# Editing a minibinder against a CarD-like protein

Our target was a CarD-like/TRCF RNAP-interacting domain-containing protein from Lachnospiraceae.

Target sequence: MFEIGDYIIYGNHGVCRVEDIGGLNIPGVDQSKKCYTLQPVFSKSSTLYTPVDNDKVVMRRVISNEEALELIEQIPDISLIGVENDKQREEAYKEALRHHDCKDWIKIIKTLYVRKQERLSQGKKLTFTDEKYLNIAKDCLFGELSIAMDMNREEVEDLISERLEEVNLV

Starting minibinder sequence: SMTLEEMIRDPLAFAAEQMGDDMFSDVVKLVLRLQKEGKLVLEILKEELKKEYPDTYDRFMASQ

Structure prediction before any mutation:
Amino acid sequence: MFEIGDYIIYGNHGVCRVEDIGGLNIPGVDQSKKCYTLQPVFSKSSTLYTPVDNDKVVMRRVISNEEALELIEQIPDISLIGVENDKQREEAYKEALRHHDCKDWIKIIKTLYVRKQERLSQGKKLTFTDEKYLNIAKDCLFGELSIAMDMNREEVEDLISERLEEVNLV
Amino acid sequence: SMTLEEMIRDPLAFAAEQMGDDMFSDVVKLVLRLQKEGKLVLEILKEELKKEYPDTYDRFMASQ
């Protein structure tokens, strides 16, 4: 059960703040059925409402500052996504995104940075699809880490880029 | 013949049963706005749902 003021990951909406918990103030609606009122932090999306017992959308607390620091230290050891062939590539990225987990987002970012360097060596850029998934993973990860570590997006991006450079992925 | 309570319940009950993040939110937001404007009537709700949230409207109508 989350509390008012908590920051959570709410499915594809990313980081949201819990603004209210309670019954909807609508005549004739059962006030004993509680809903979260959620405000996306980084998007211009309007307020969201979800039942507190919704089990069809990922809802979890943003990781702690300590957990974020540990995650960043683990970046060199996080494996790449194993893609069997180019036809399976997009599905592999989609599958990695399904659990809304920071390590999975890092796997995508690392995998696509390796692919970016490989394509650059051939005089090519990442495909539109590659850029799409790289941007999704970066937005998710940097959004959560900025809240977890109380840093702005640019500061988080610089920190992660430095770690990726240390392992020769950037 | 349909009471205001019944009109409100049907869209919210459907949205709650689906438990989809966008569908429930779409219906709740629209109901709250129409309530504030004094226009919470089923026919207006359906019209505004179709206008603002056509995918949610299509799913709601398919469930009827």

All the structures and binding outcomes here came from computation, and none was measured in an experiment.

## 1. E17->R

Let's begin in the binder's first helix, where E17->R reversed the charge of a residue that only grazed the target's K56. Computed binding stayed about level. The arginine found no lasting partner, and binder I8 lost its packing against target I26. The glutamate had probably contributed little, and the starting design remained the baseline.

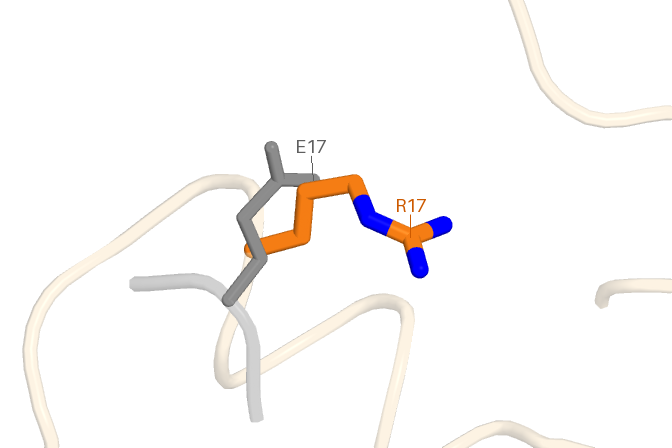
The E17->R site, with no target residue near enough to draw; close-ups show the old side chain in gray, the new one in orange and target residues in blue. Only one of the repeated predictions is pictured each time, with dashes for its possible hydrogen bonds; some don't hold up in repeat predictions, and the text doesn't count them.

## 2. L32->E

Over on the second helix, L32->E replaced a leucine that rested against the target's I26 and Y49. This design was a poorer predicted binder and was dropped. It could not be placed on the target with confidence, so its contacts were unknown. A plausible reason was the cost of stripping water from a charged group beside two largely nonpolar side chains.

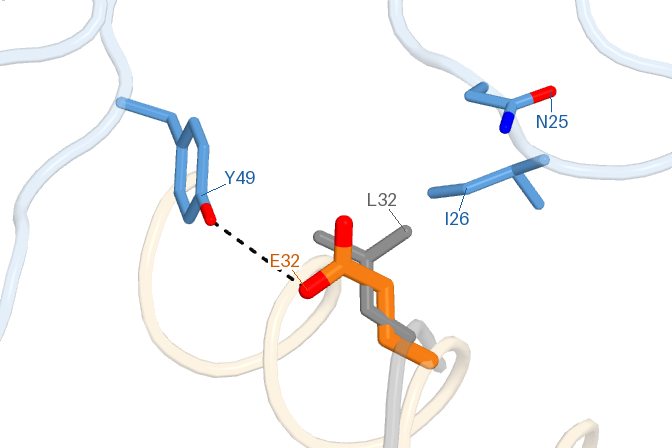
L32->E, shown with target residues N25, I26 and Y49.

## 3. M7->F

Now consider M7->F, at a first-helix position with no stable contact with the target. The modelled interface improved, and this design became the baseline. The phenylalanine made no stable contact either, but binder E5 and I8 gained packing against target P27, while binder Q35 lost it. Binder F24 also reached target L24. The ring may have acted indirectly, by adjusting how the helices sat together.

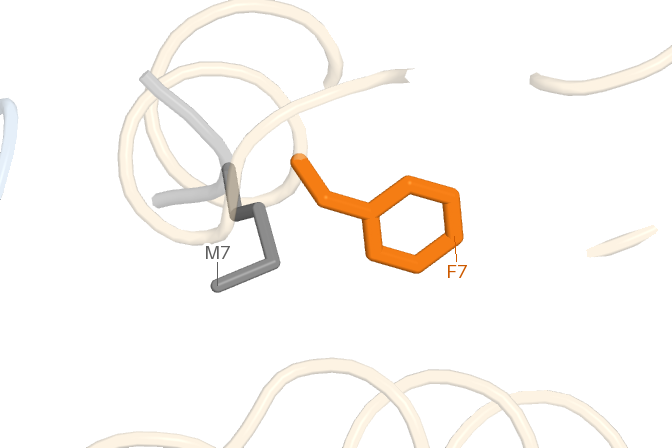
The M7->F site, with no target residue in drawing range.

## 4. L40->F

The edit L40->F put an aromatic ring in a binder loop, where leucine had leaned on the target's P27. Computed binding went down, so the leucine stayed. The ring packed against target I26 instead, and binder I8 also lost P27, although binder K29 gained a hydrogen bond to the backbone of target T47. Giving up the packing around P27 may have outweighed those gains.

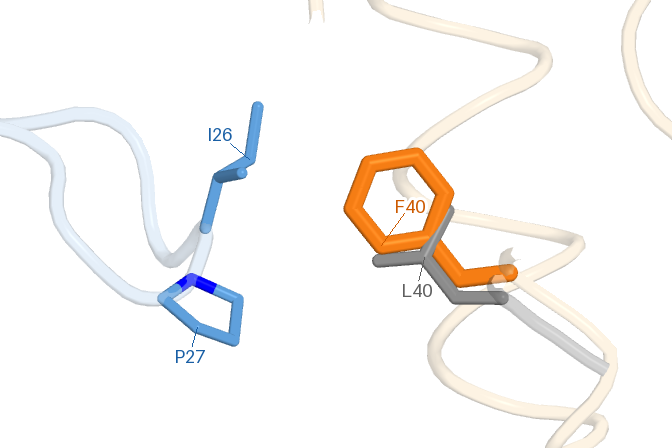
L40->F beside target residues I26 and P27.

## 5. Q35->R

On the second helix, Q35 formed a hydrogen bond to the backbone of target N25, and Q35->R made that side chain longer and positively charged. The design was far inferior by the score and was discarded. Yet the arginine kept the bond and added packing against target N25 and P27, while binder I8 lost P27. Arginine may have crowded this loop, but the contacts did not explain so large a drop.

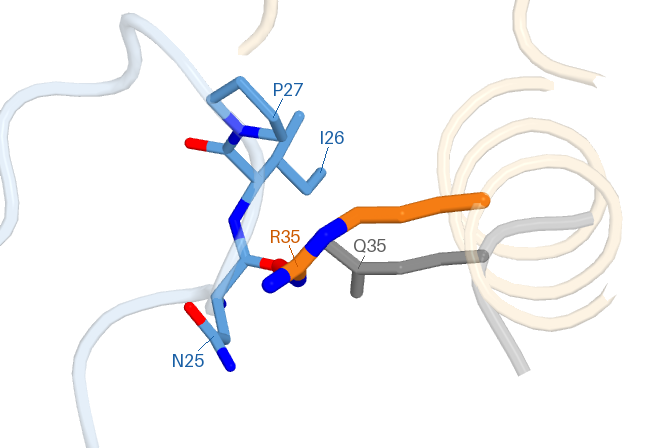
Q35->R with the target's N25, I26 and P27.

## 6. P11->I

Back in the first helix, P11->I replaced a proline that had no persistent partner on the target. The result was a far better predicted binder, and the baseline now carried M7->F/P11->I. Isoleucine had no persistent partner either; the gain was a hydrogen bond from binder K29 to the backbone of target T47. Why might that be? Proline lacks the amide hydrogen used in helical bonding, so replacing it here may have steadied or repositioned the helix.

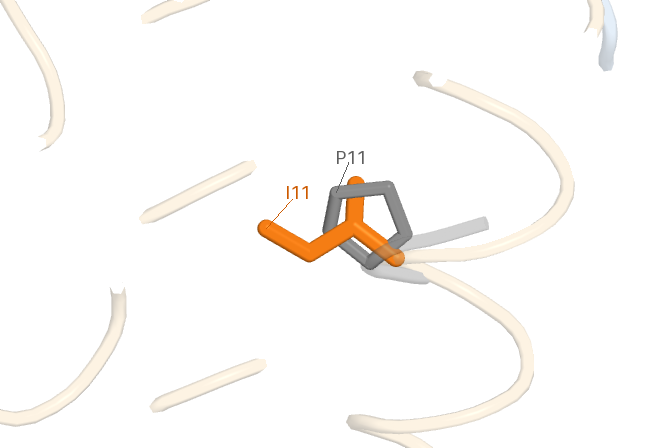
The P11->I site, with no target residue close enough to show.

## 7. Q18->K

With Q18->K, a positive charge replaced a first-helix glutamine that just brushed the target's K56. Predicted affinity hardly moved, and the baseline stood. The lysine held no steady contact, binder F24 lost target L24, and binder S25 lost target L48. Those particular contacts were apparently dispensable.

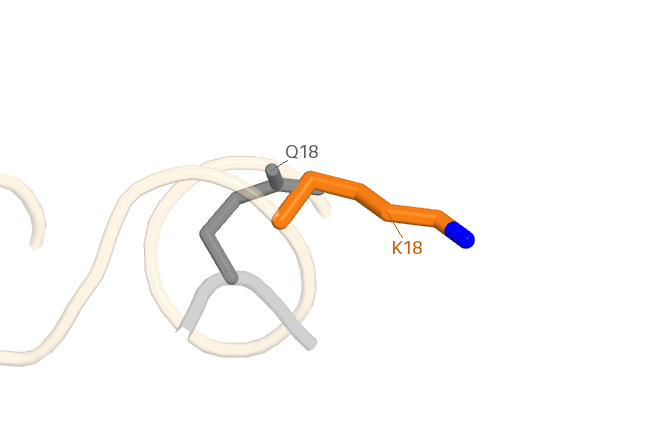
Q18->K, with the old binder laid onto the new pose and no target residue near enough to draw.

## 8. A16->V

Nearby on that helix, A16 also lay at the edge of target K56, and A16->V gave it a branched side chain. The design was comparable by the score and was not kept. Valine merely skimmed target P51, so the extra bulk probably buried little surface.

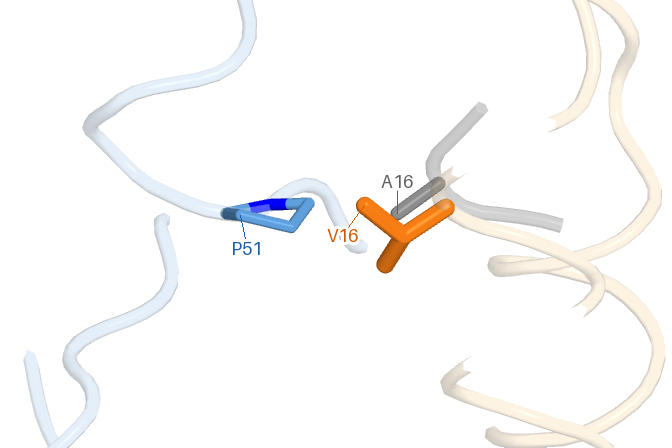
A16->V near target residue P51.

## 9. V31->T

The edit V31->T swapped a methyl for a hydroxyl on a second-helix residue that sat against target I26. The modelled interface was about as good as before, and valine was retained. Threonine still met I26, though binder K29 lost its bond to the backbone of target T47. The similar shape of the two side chains likely explained the tolerance.

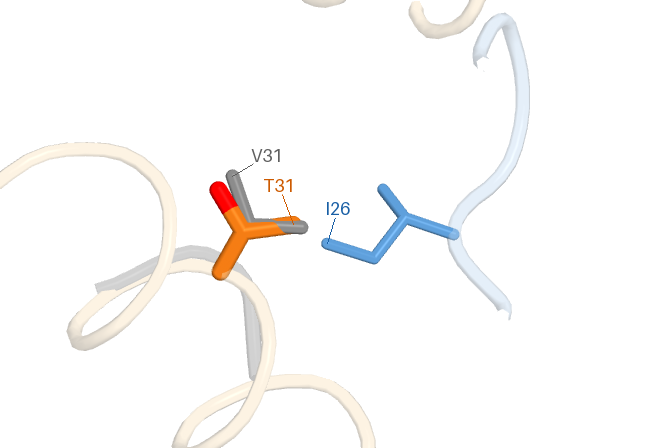
V31->T next to target residue I26.

## 10. D21->P

Early in the second helix came D21->P. The aspartate had touched target Y10 and V57 in the starting design, but had no stable contact in the current baseline. Computed binding went up, making M7->F/P11->I/D21->P the baseline.

Proline nestled against target K56 and V57, and the backbone of binder A16 gained a hydrogen bond to K56. Binder S25 shifted its packing from target L48 to Y49, and binder F24 lost target L24. Proline often suits the beginning of a helix, and here it may have offered both rigidity and a nonpolar surface.

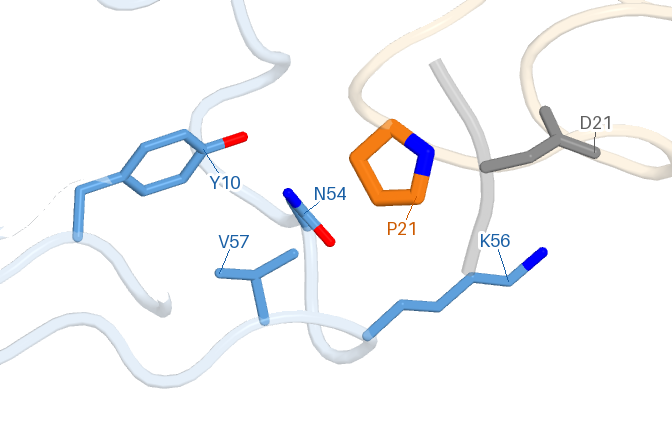
D21->P with target Y10, N54, K56 and V57, the old binder laid onto the new pose.

## 11. I8->L

In the first helix, I8->L moved the branch point of a side chain that lay against target P27. The edit was expected to leave affinity much the same and was not adopted. Leucine reached both I26 and P27 on the target, and binder L12 also settled against I26. Either aliphatic residue seemed adequate, and the added contacts brought no clear benefit.

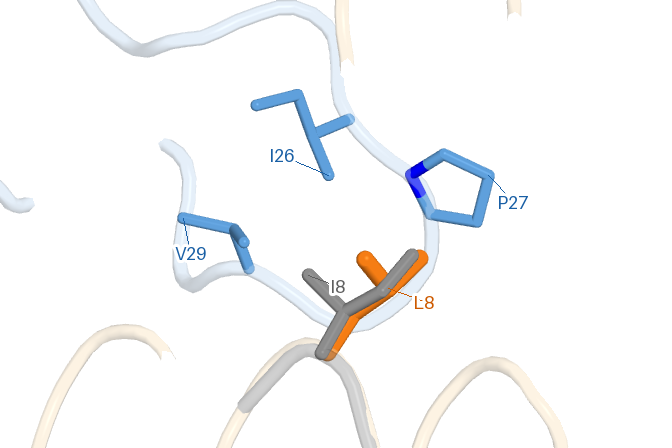
I8->L among target residues I26, P27 and V29.

## 12. R9->H

Next door, R9->H replaced an arginine that had originally hydrogen-bonded to the backbone of target G28 but by now only grazed it. Computed binding was essentially unchanged, as was the baseline. Histidine did pack against G28, but a glycine presumably offered little surface to bury.

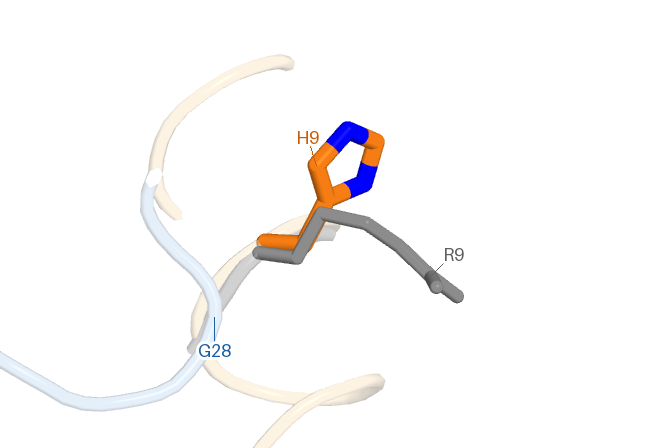
R9->H beside target residue G28.

## 13. L12->F

The edit L12->F enlarged a first-helix residue in faint contact with target I26 and V29. By the score, this design roughly tied with the baseline, and it was set aside. The ring packed against both residues, while binder I8 traded target P27 for I26 and binder P21 lost target K56. The gains and losses may have cancelled.

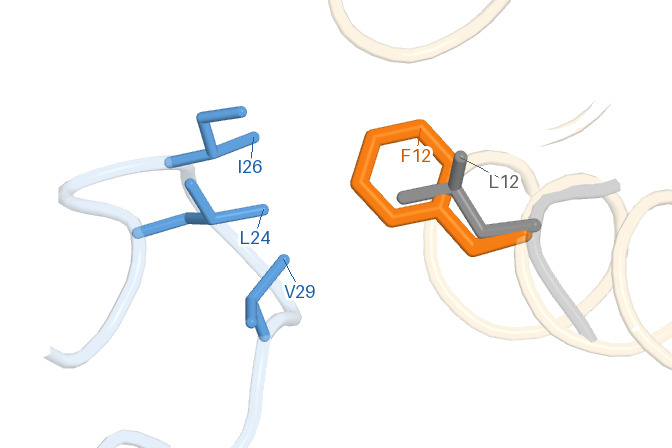
L12->F with the target's L24, I26 and V29.

## 14. A16->I

Position 16 of the first helix came up again with A16->I, now that the alanine's backbone was hydrogen-bonded to target K56. Predicted affinity remained similar, so alanine stayed. The bond was gone, and isoleucine only brushed target P51 and K56. As with valine, a larger side chain seemed to find nothing substantial to grip.

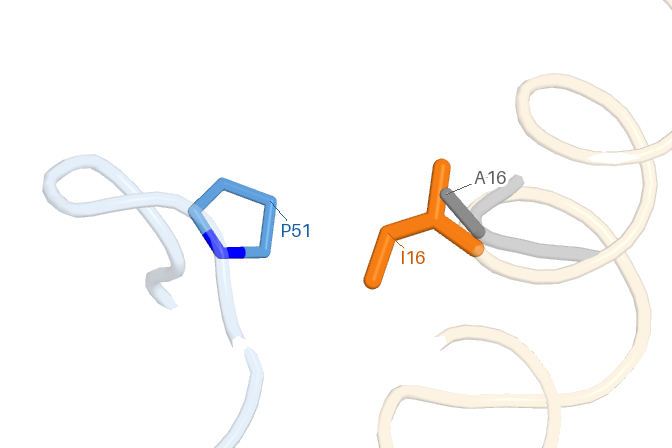
A16->I near target residue P51.

## 15. S25->I

On the second helix, S25->I replaced a serine that packed against target Y49 and hydrogen-bonded to its backbone. The modelled interface deteriorated sharply, and the edit was rejected. Isoleucine contacted target L48 and Y49 but lacked the bond. Binder F24 lost target C35 and T50, and binder P21 lost target K56, although binder K29 gained packing against target S46. Losing the hydroxyl and adding bulk probably unseated the helix from the target strand.

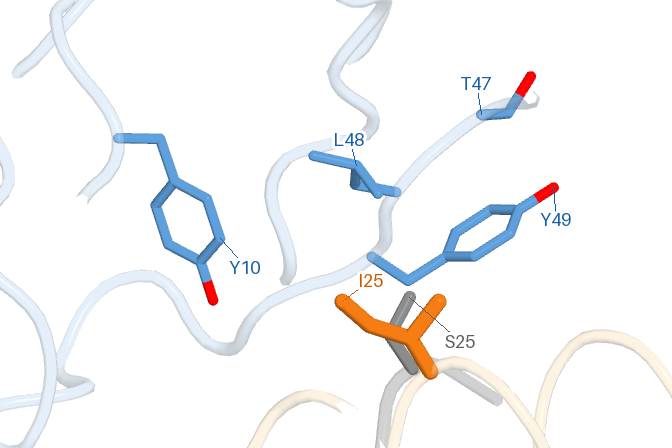
S25->I with target residues Y10, T47, L48 and Y49.

## 16. R9->K

The edit R9->K preserved the positive charge at a first-helix position in glancing contact with target G28. Computed binding held about steady, and the baseline kept its arginine. Lysine touched G28 just as lightly. Together with the histidine result, this suggested that little depended on this side chain.

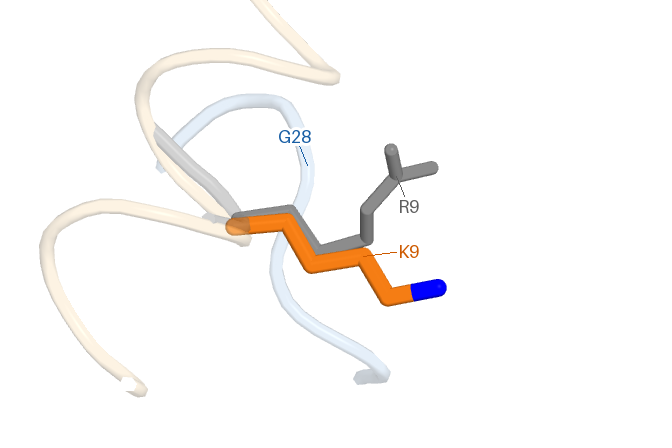
R9->K beside target residue G28.

## What the target asked of a binder

The best design carried M7->F/P11->I/D21->P. It was a far better predicted binder than the starting design, with a confidently modelled interface.

Final sequence: SMTLEEFIRDILAFAAEQMGPDMFSDVVKLVLRLQKEGKLVLEILKEELKKEYPDTYDRFMASQ

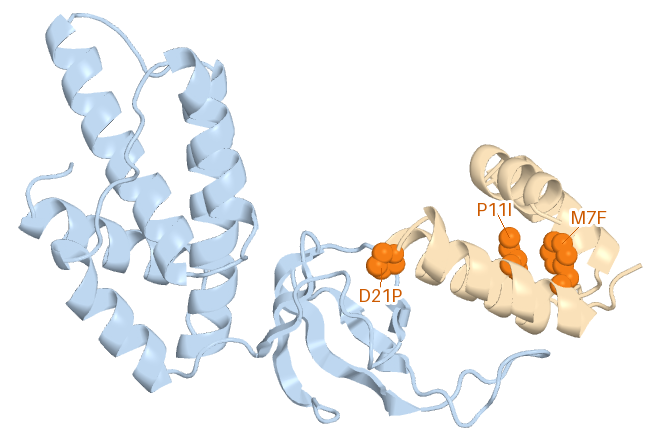
The whole final complex, with the target in pale blue, the binder in pale orange and the side chains changed from the start as orange spheres.

So what did the predictions favor? The binder's second helix carried most of the interface. Its aromatic F24 lay against target C35, Y49, T50 and P51, while its nonpolar V28, V31 and L32 together covered target L24, I26 and Y49. Around them, binder D22 hydrogen-bonded to target H13, binder S25 to the target backbone at Y49, binder K29 to target S46 and the T47 backbone, and binder Q35 to the target backbone at N25. Binder E5, I8 and L40 gathered around target P27. Several of these positions, including F24, were never edited, so their roles rested on contacts alone.

On the binder, the predictions favored a small hydrogen-bonding serine at 25, leucine at 32 and 40, glutamine at 35 and proline at 21. They also favored phenylalanine at 7 and isoleucine at 11, probably for the binder's own structure. They disfavored a bulky nonpolar residue at 25, a negative charge at 32, arginine at 35 and phenylalanine at 40. The edits tried at 8, 9, 12, 16, 17, 18 and 31 made little difference to computed binding, even when they added contacts.